A minibinder for a bacterial DapH/DapD/GlmU-related protein

Target sequence: LQASPVIIEDGCFRGSRSIVVEGVIVEKEAVLGANVVLTQSTKIIDVSGDTPVEMKGRVPARSVVIPGSYTKKFNAGEYQVSCALII

Starting binder sequence: MEELEKKLKEEKEEFKKAAEEMEKLLKSNNGSNTYQTSGGREFAAEFISDFDSAVAAAVQSGQSPEEILKTGKDMAEIIREAVERRRARS

This is the structural model for those sequences.
């Protein structure tokens, strides 16, 4: 068995309809906004600074997370793909 | 106990101020074409609604008023810190 636990540490807020899947760690006092979906593969982009920093699988302590999207090219065109943003 | 409800209302107002300020900052200067915030103009409204829903759910589940107040206070503080961090970069 290789399933990773879901870890949501103390003091976290989870907005309506937010989802945290196995293997994701949400560190102390993070704030997840409504409709945030976190899987081990969900791109999490920290945009609180001057340069975006991408990560997966872990929400740092006291981060404020909202749903977002980014543009991705497919053979059929450019489309918005959902992600999580740390603001 | 009515004292606790008053304190919770005060914390909600601080939370609301922080959320509205963050929304303004995200709209005015977050112009990267790499990503988009979902529901831009409604960021603050969604957080405020979730604050109310979280309080209602906690009361319904039997959590103590003290636990609810602490959560609201911590949420307001966390959002305010994010606002201050973003402002320091302007």
């Amino acid at each position: 068995l290789q399933a990773s636990p879901v870890i949501i540490e103390d003091g976290c807020f989870r907005g309506s309809r937010s989802i945290v899947v196995e293997g994701v760690i949400v560190e102390k006092e993070a704030v997840l906004g409504a409709n945030v979906v976190l899987t081990q593969s969900t791109k999490i982009i920290d945009v609180s600074g001057d340069t975006p920093v991408e990560m997966k699988g872990r929400v740092p302590a006291r981060s404020v997370v909202i749903p977002g999207s980014y543009t991705k090219k497919f053979n059929a065109g450019e489309y918005q793909v959902s992600c999580a943003l740390i603001i | 106990m009515e004292e606790l409800e008053k304190k919770l209302k005060e914390e909600k107002e601080e939370f609301k101020k922080a959320a509205e300020e963050m929304e303004k900052l995200l709209k005015s200067n977050n112009g990267s074409n790499t990503y988009q915030t979902s529901g831009g103009r409604e960021f603050a409204a969604e957080f405020i609604s979730d604050f109310d829903s979280a309080v209602a759910a906690a009361v319904q589940s039997g959590q103590s008023p003290e636990e609810i107040l602490k959560t609201g206070k911590d949420m307001a503080e966390i959002i305010r810190e994010a606002v201050e961090r973003r402002r320091a970069r302007s």

All structures and binding effects described here are computed, and none has been measured.

Candidate 1. F47Y ranks worse than the starting design, which remains the current lead. In the binder's second helix, F47 rests against target V31, G33, V64 and I66. The tyrosine variant cannot be placed reliably, so its contacts are unknown, but a hydroxyl may be costly to bury in this largely nonpolar patch.

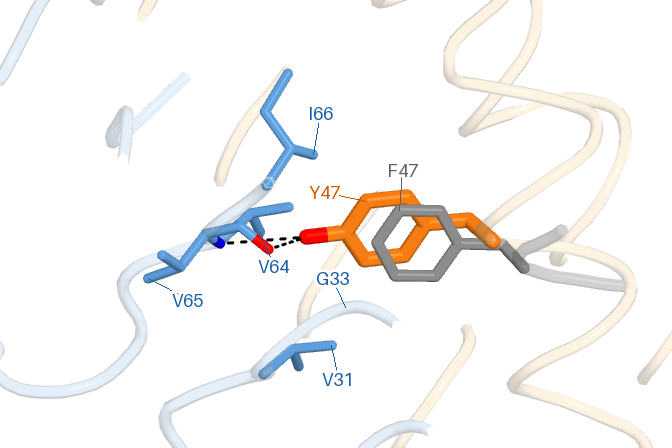
F47Y beside target V31, G33, V64, V65 and I66, with the old side chain gray, the new one orange and target residues blue. Here and below, any dashes link polar atoms that lie close in one sampled model; the text goes by what most predictions agree on, which may be fewer bonds.

Candidate 2. E81K/A82L is predicted to impair binding and is dropped. In the third helix, E81 forms a salt bridge with target R62, while A82 grazes target V64 and I87. The variant's position is uncertain. Lysine could repel the arginine and leucine could crowd a tight space, and either might explain the loss.

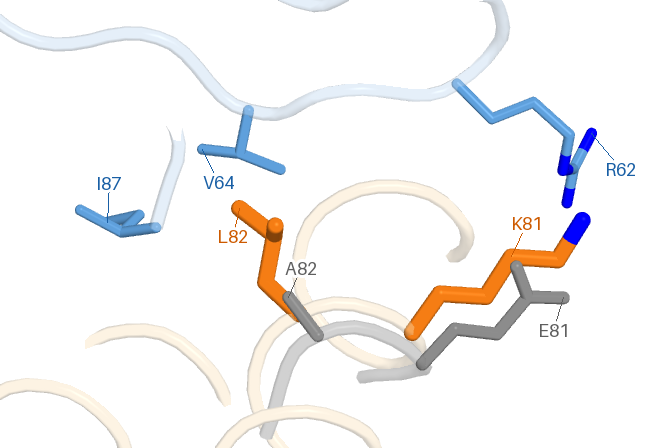
E81K/A82L overlaid on the earlier design's pose, near target R62, V64 and I87.

Candidate 3. I79N/R85M also ranks worse and is set aside. Both replacements lie in the third helix, where I79 meets target V64 and R85 only brushes target S48 and I87. No dependable binding geometry emerges. Putting a polar amide against valine is a plausible cause, though the two replacements are not separated.

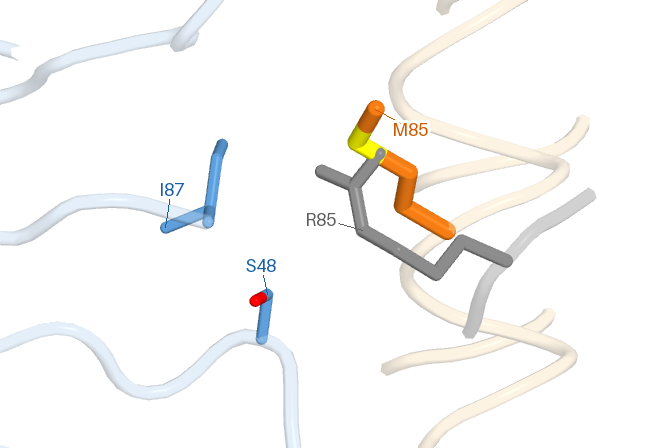
R85M overlaid on the earlier design's pose, near target S48 and I87.

Candidate 4. G72A is predicted to improve binding and becomes the current lead. Neither residue makes lasting contact with the target, so the benefit is probably indirect: alanine favors helical structure more than glycine and may steady the third helix. Binder T71 and D74 now reach target F13 as binder D50 leaves it, and binder R89 gains a hydrogen bond to the backbone of target V47.

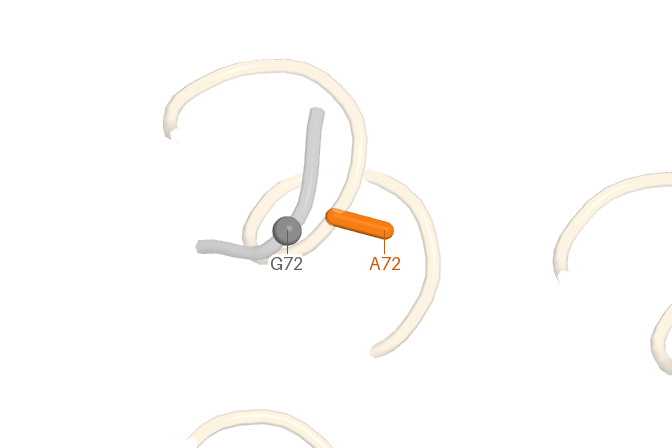
G72A, with no target residue close enough to draw.

Candidate 5. L26N/D50A ranks far worse, leaving the current lead in place. L26 in the first helix covers target I87. Binder D50, in the second, lies against target G15 and hydrogen-bonds to the backbone of target S16 and A34. The variant has no trustworthy placement, and the loss could reflect a polar group beside I87, too little side chain at position 50, or both.

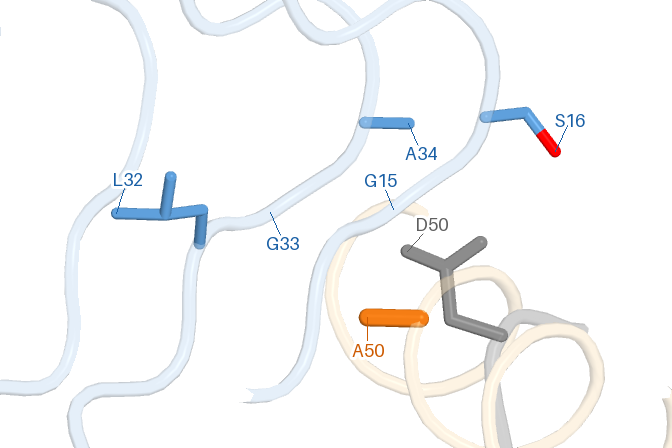
D50A near target G15, S16, L32, G33 and A34.

Candidate 6. F47V/D50N/R86F is predicted to impair binding greatly and is discarded. Valine offers less surface than F47 to target G33, V64 and I66. Asparagine alters the hydrogen-bonding options of binder D50, and phenylalanine lacks the donor groups with which R86 can reach the backbone of target V47. With the resulting complex uncertain, no single replacement can be blamed.

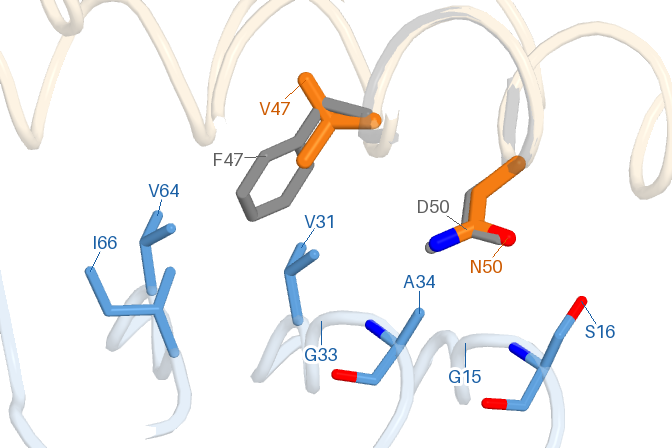
F47V/D50N overlaid on the earlier design's pose, near target G15, S16, V31, G33, A34, V64 and I66.

Candidate 7. I79M/R89A ranks better, and both replacements carry forward. Methionine keeps the nonpolar contact of I79 with target V64. Near the binder's C-terminus, alanine retains only a contact with target G49, giving up R89's hydrogen bonds to the backbone of target V47, S48 and G49 and its salt bridge with target D50. Those polar links appear dispensable, perhaps because they are exposed to water, but the contacts do not explain the gain.

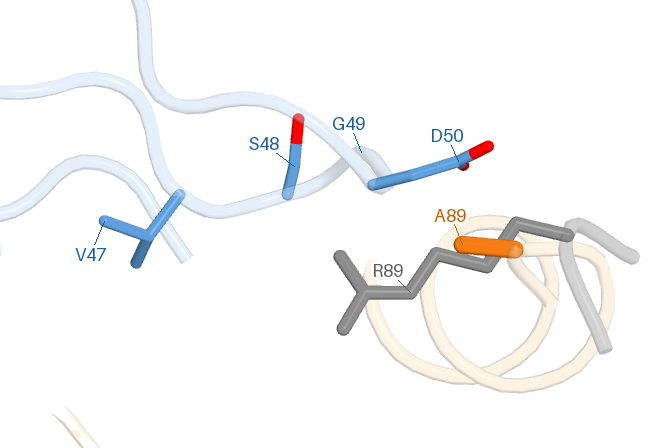
R89A beside target V47, S48, G49 and D50.

Candidate 8. With T34K/T37V/Q60S, predicted binding improves and the current lead changes again. In the loop after the binder's first helix, position 34 stays peripheral, while V37 meets target I66 as threonine did. Exchanging a hydroxyl for a methyl should suit that hydrophobic neighbor. Binder Y35 trades target V47 for Y70, and binder S38 gains a hydrogen bond to the backbone of target G68. Position 60 stays off the interface, and the credit cannot be divided.

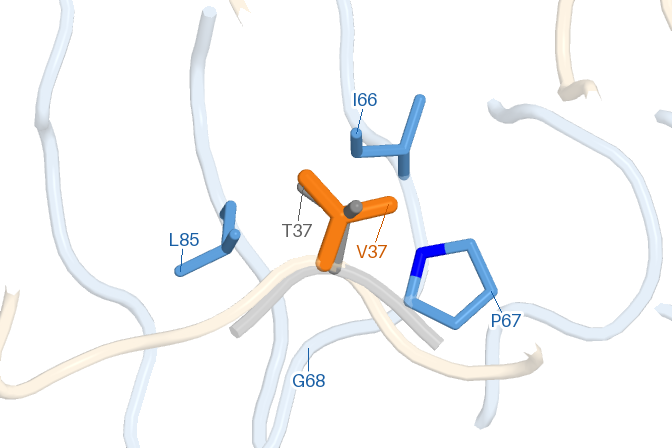
T37V near target I66, P67, G68 and L85.

Candidate 9. E46N/F47M ranks about the same and is not adopted. N46 loses the salt bridge with target R17 and the contact with target A34, while M47 only skims target V31 and G33. The thinner contacts do not explain the unchanged ranking, which suggests that position 47 can accept a flexible nonpolar side chain in this pairing.

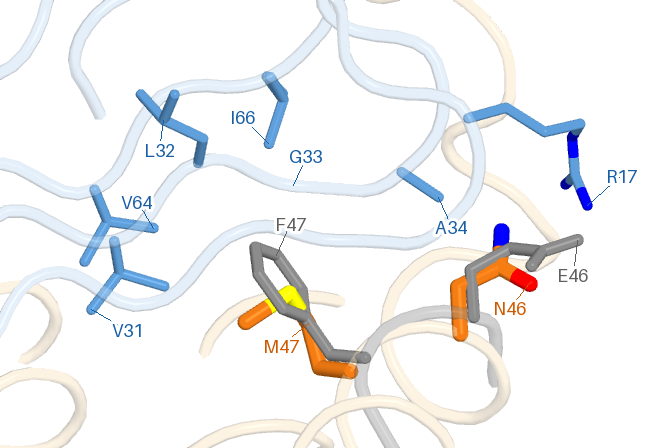
E46N/F47M near target R17, V31, L32, G33, A34, V64 and I66.

Candidate 10. V37L/I78K ranks far worse, so the current lead stands. L37 still meets target I66. In the third helix, K78 stays against target E29 and V31 and adds a hydrogen bond to the E29 backbone, but loses isoleucine's contact with target R62. Binder M79 also leaves target V64. A positive charge near R62 and nonpolar V31 may be unfavorable, although the larger leucine could contribute.

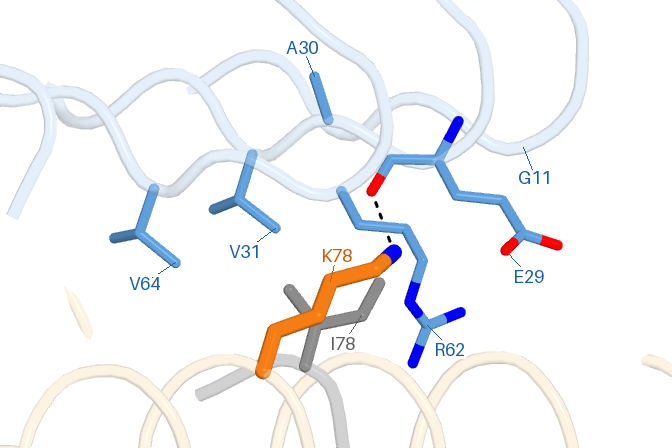
I78K among target G11, E29, A30, V31, R62 and V64.

Candidate 11. D50I/D74T is predicted to improve binding, and both replacements join the current lead. Binder I50 gives up aspartate's hydrogen bonds to target S16 and settles against target R14, G15 and G33, where glycines leave room for a bulky side chain. T74 touches target E29 without the like-charge pairing that D74 had. Better nonpolar coverage and relief of repulsion are both plausible causes. Binder R85 also gains a hydrogen bond to target S48, while the E46 salt bridge with target R17 disappears.

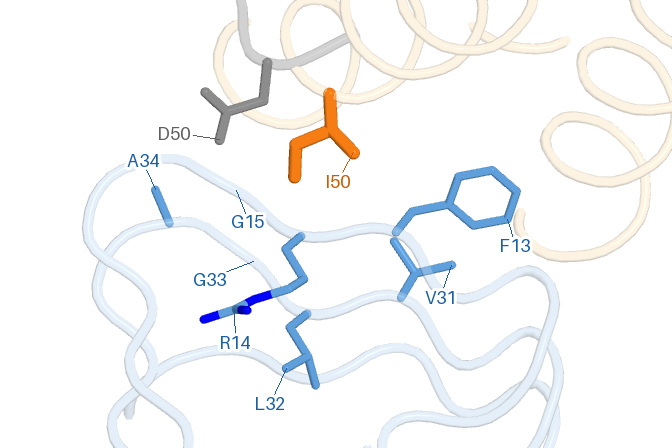
D50I among target F13, R14, G15, V31, L32, G33 and A34.

Candidate 12. K12R leaves predicted binding essentially unchanged and is not kept. This first-helix position retains its charge and stays away from the target. Binder S38 regains contact with target G68, with no evident benefit.

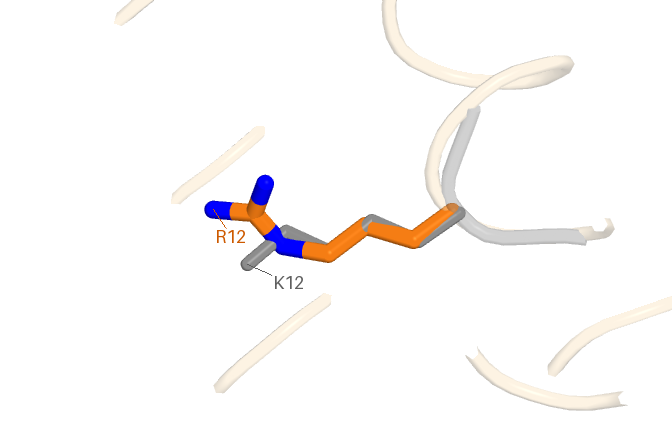
K12R, with no target residue near enough to show.

Candidate 13. K34R/F47Y ranks worse than the current lead and is dropped. R34, like lysine, only brushes the target strand around S69 and Y70. Y47 keeps the phenylalanine contacts and adds hydrogen bonds to the backbone of target G33 and V65. Since F47Y also ranks worse alone, tyrosine is the likelier cause, and its new bonds may not repay the cost of taking a hydroxyl out of water.

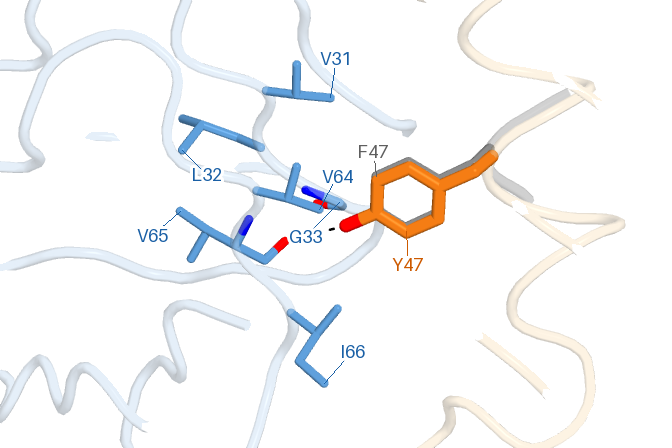
F47Y among target V31, L32, G33, V64, V65 and I66.

Candidate 14. Q36K/I78V ranks better and takes over as the current lead. K36 preserves the backbone hydrogen bond to target S69, which needs no particular side chain. The smaller V78 keeps target R62 but withdraws from E29 and V31, and binder M75 now reaches target V31. Valine may let the third helix sit more comfortably, though its effect is not isolated from that of lysine.

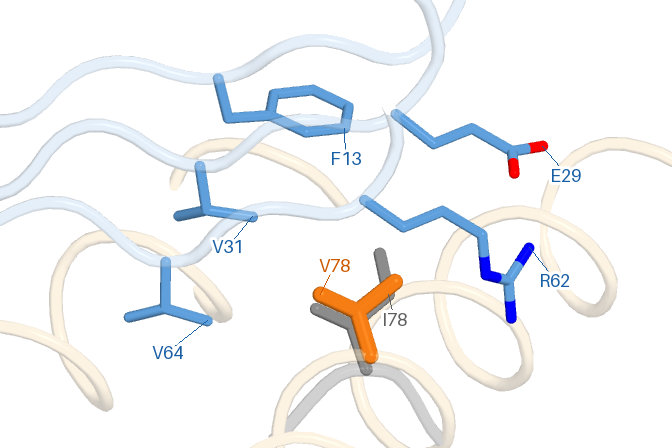
I78V near target F13, E29, V31, R62 and V64.

Candidate 15. K34R/E77P/V78A is predicted to impair binding sharply and is not retained. R34 remains marginal, P77 loses the salt bridge with target R62, and A78 makes only faint contacts around that residue. Binder M75 loses target V31. Proline probably distorts the third helix as well, so the result says little about alanine alone.

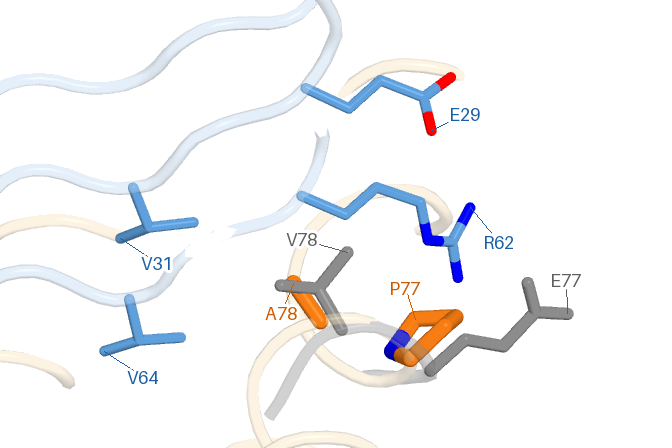
E77P/V78A near target E29, V31, R62 and V64.

Candidate 16. Y35K/K36Y ranks worse, and the current lead holds. Y36 takes over Y35's contacts with target I45, V47, P52, Y70 and L85 and its hydrogen bond to target E54, leaving K35 at the edge. The loop apparently slips by one residue to keep tyrosine in that pocket. Binder V37 now pairs with the backbone of target S69 and leaves I66, while binder S38 loses its backbone bond to target P67. These losses may explain the result.

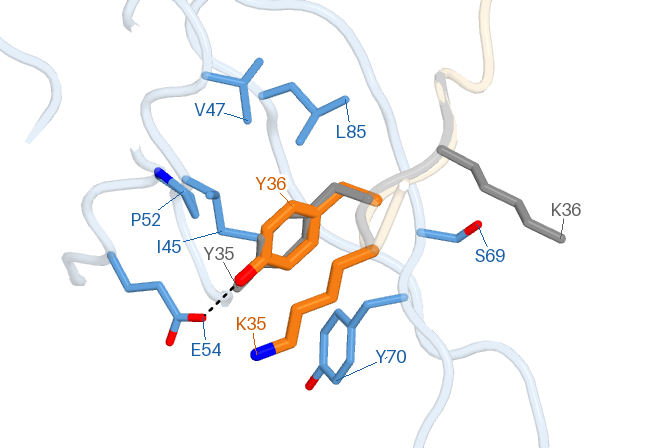
Y35K/K36Y near target I45, V47, P52, E54, S69, Y70 and L85.

Candidate 17. F43M/F47Y ranks far worse and is discarded. In the second helix, F43 spans target V64, I66 and I87, whereas methionine only grazes I66. Y47 keeps the ring contacts and hydrogen-bonds to the backbone of target V65. The drop exceeds those of the other F47Y candidates, suggesting an added cost for losing the ring at position 43.

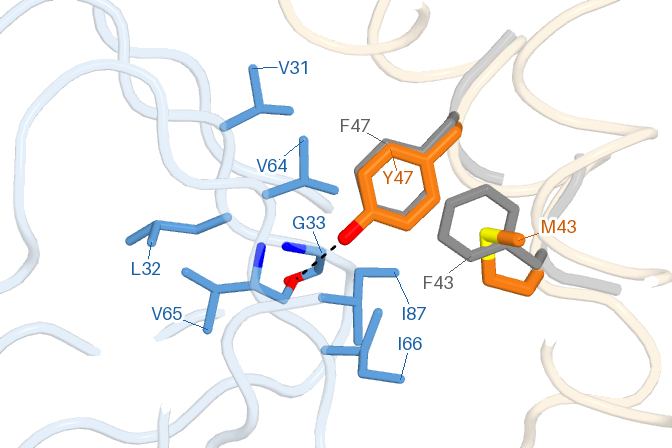
F43M/F47Y near target V31, L32, G33, V64, V65, I66 and I87.

Candidate 18. S38G/F43E is predicted to impair binding severely and is not kept. G38 retains the backbone hydrogen bond to target P67 but no longer nestles against P67 and G68. E43 scarcely reaches target I66, and binder F47 and M75 lose target G33 and V31, respectively. A charge in place of the ring probably suits this hydrophobic patch poorly, and glycine may also loosen the loop.

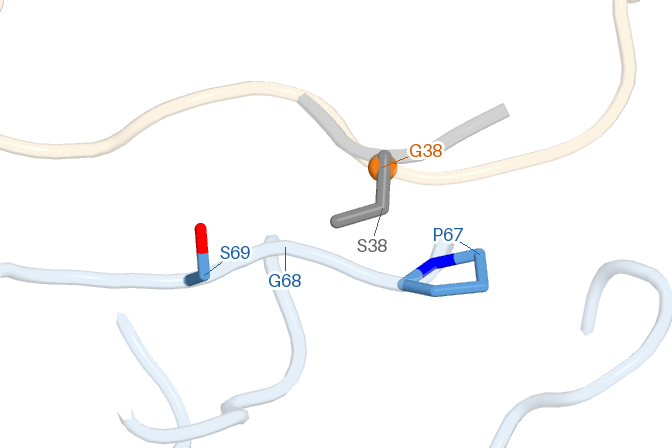
S38G beside target P67, G68 and S69.

The best design overall is candidate 14, which ranks far better than the start and has a confidently predicted interface. It carries T34K/Q36K/T37V/D50I/Q60S/G72A/D74T/I78V/I79M/R89A.

Final binder sequence: MEELEKKLKEEKEEFKKAAEEMEKLLKSNNGSNKYKVSGGREFAAEFISIFDSAVAAAVSSGQSPEEILKTAKTMAEVMREAVERRRAAS

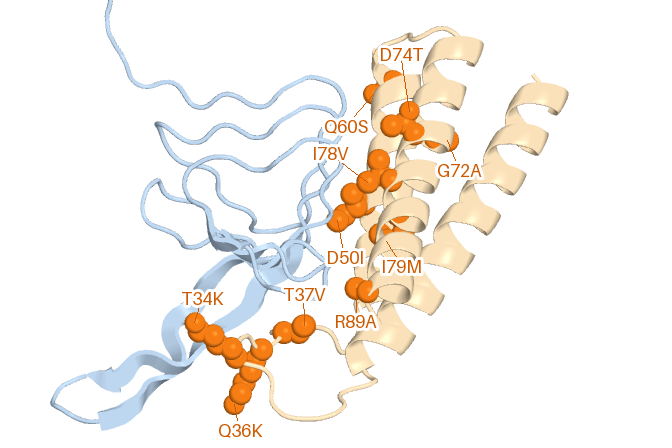
The whole final complex, with the target pale blue, the binder pale orange and side chains that differ from the start as orange spheres.

The predictions favor nonpolar coverage of target V31, V64, I66 and I87. Binder F43 and F47 sit at the center, surrounded by M22, L26, V37, M75, M79 and A82. Position 43 appears to need its ring. Position 47 tolerates methionine in one pairing, but every candidate with tyrosine there ranks worse. In the binder loop, the favored arrangement puts Y35 in the pocket by target I45, Y70 and L85, with the backbones of residues 36 and 38 bonded to target S69 and P67.

Around that core, the predictions favor isoleucine at binder position 50 over target G15 and G33, neutral threonine at 74 beside target E29, valine at 78, and glutamates at 77 and 81 facing target R62. Most of these preferences come from combined replacements and are less certain than the benefit of alanine at 72. The results argue against polar or charged groups on the hydrophobic patch, positive charge near target R62, proline within the third helix and shifting the loop tyrosine. Extra hydrogen bonds alone do not ensure better predicted binding.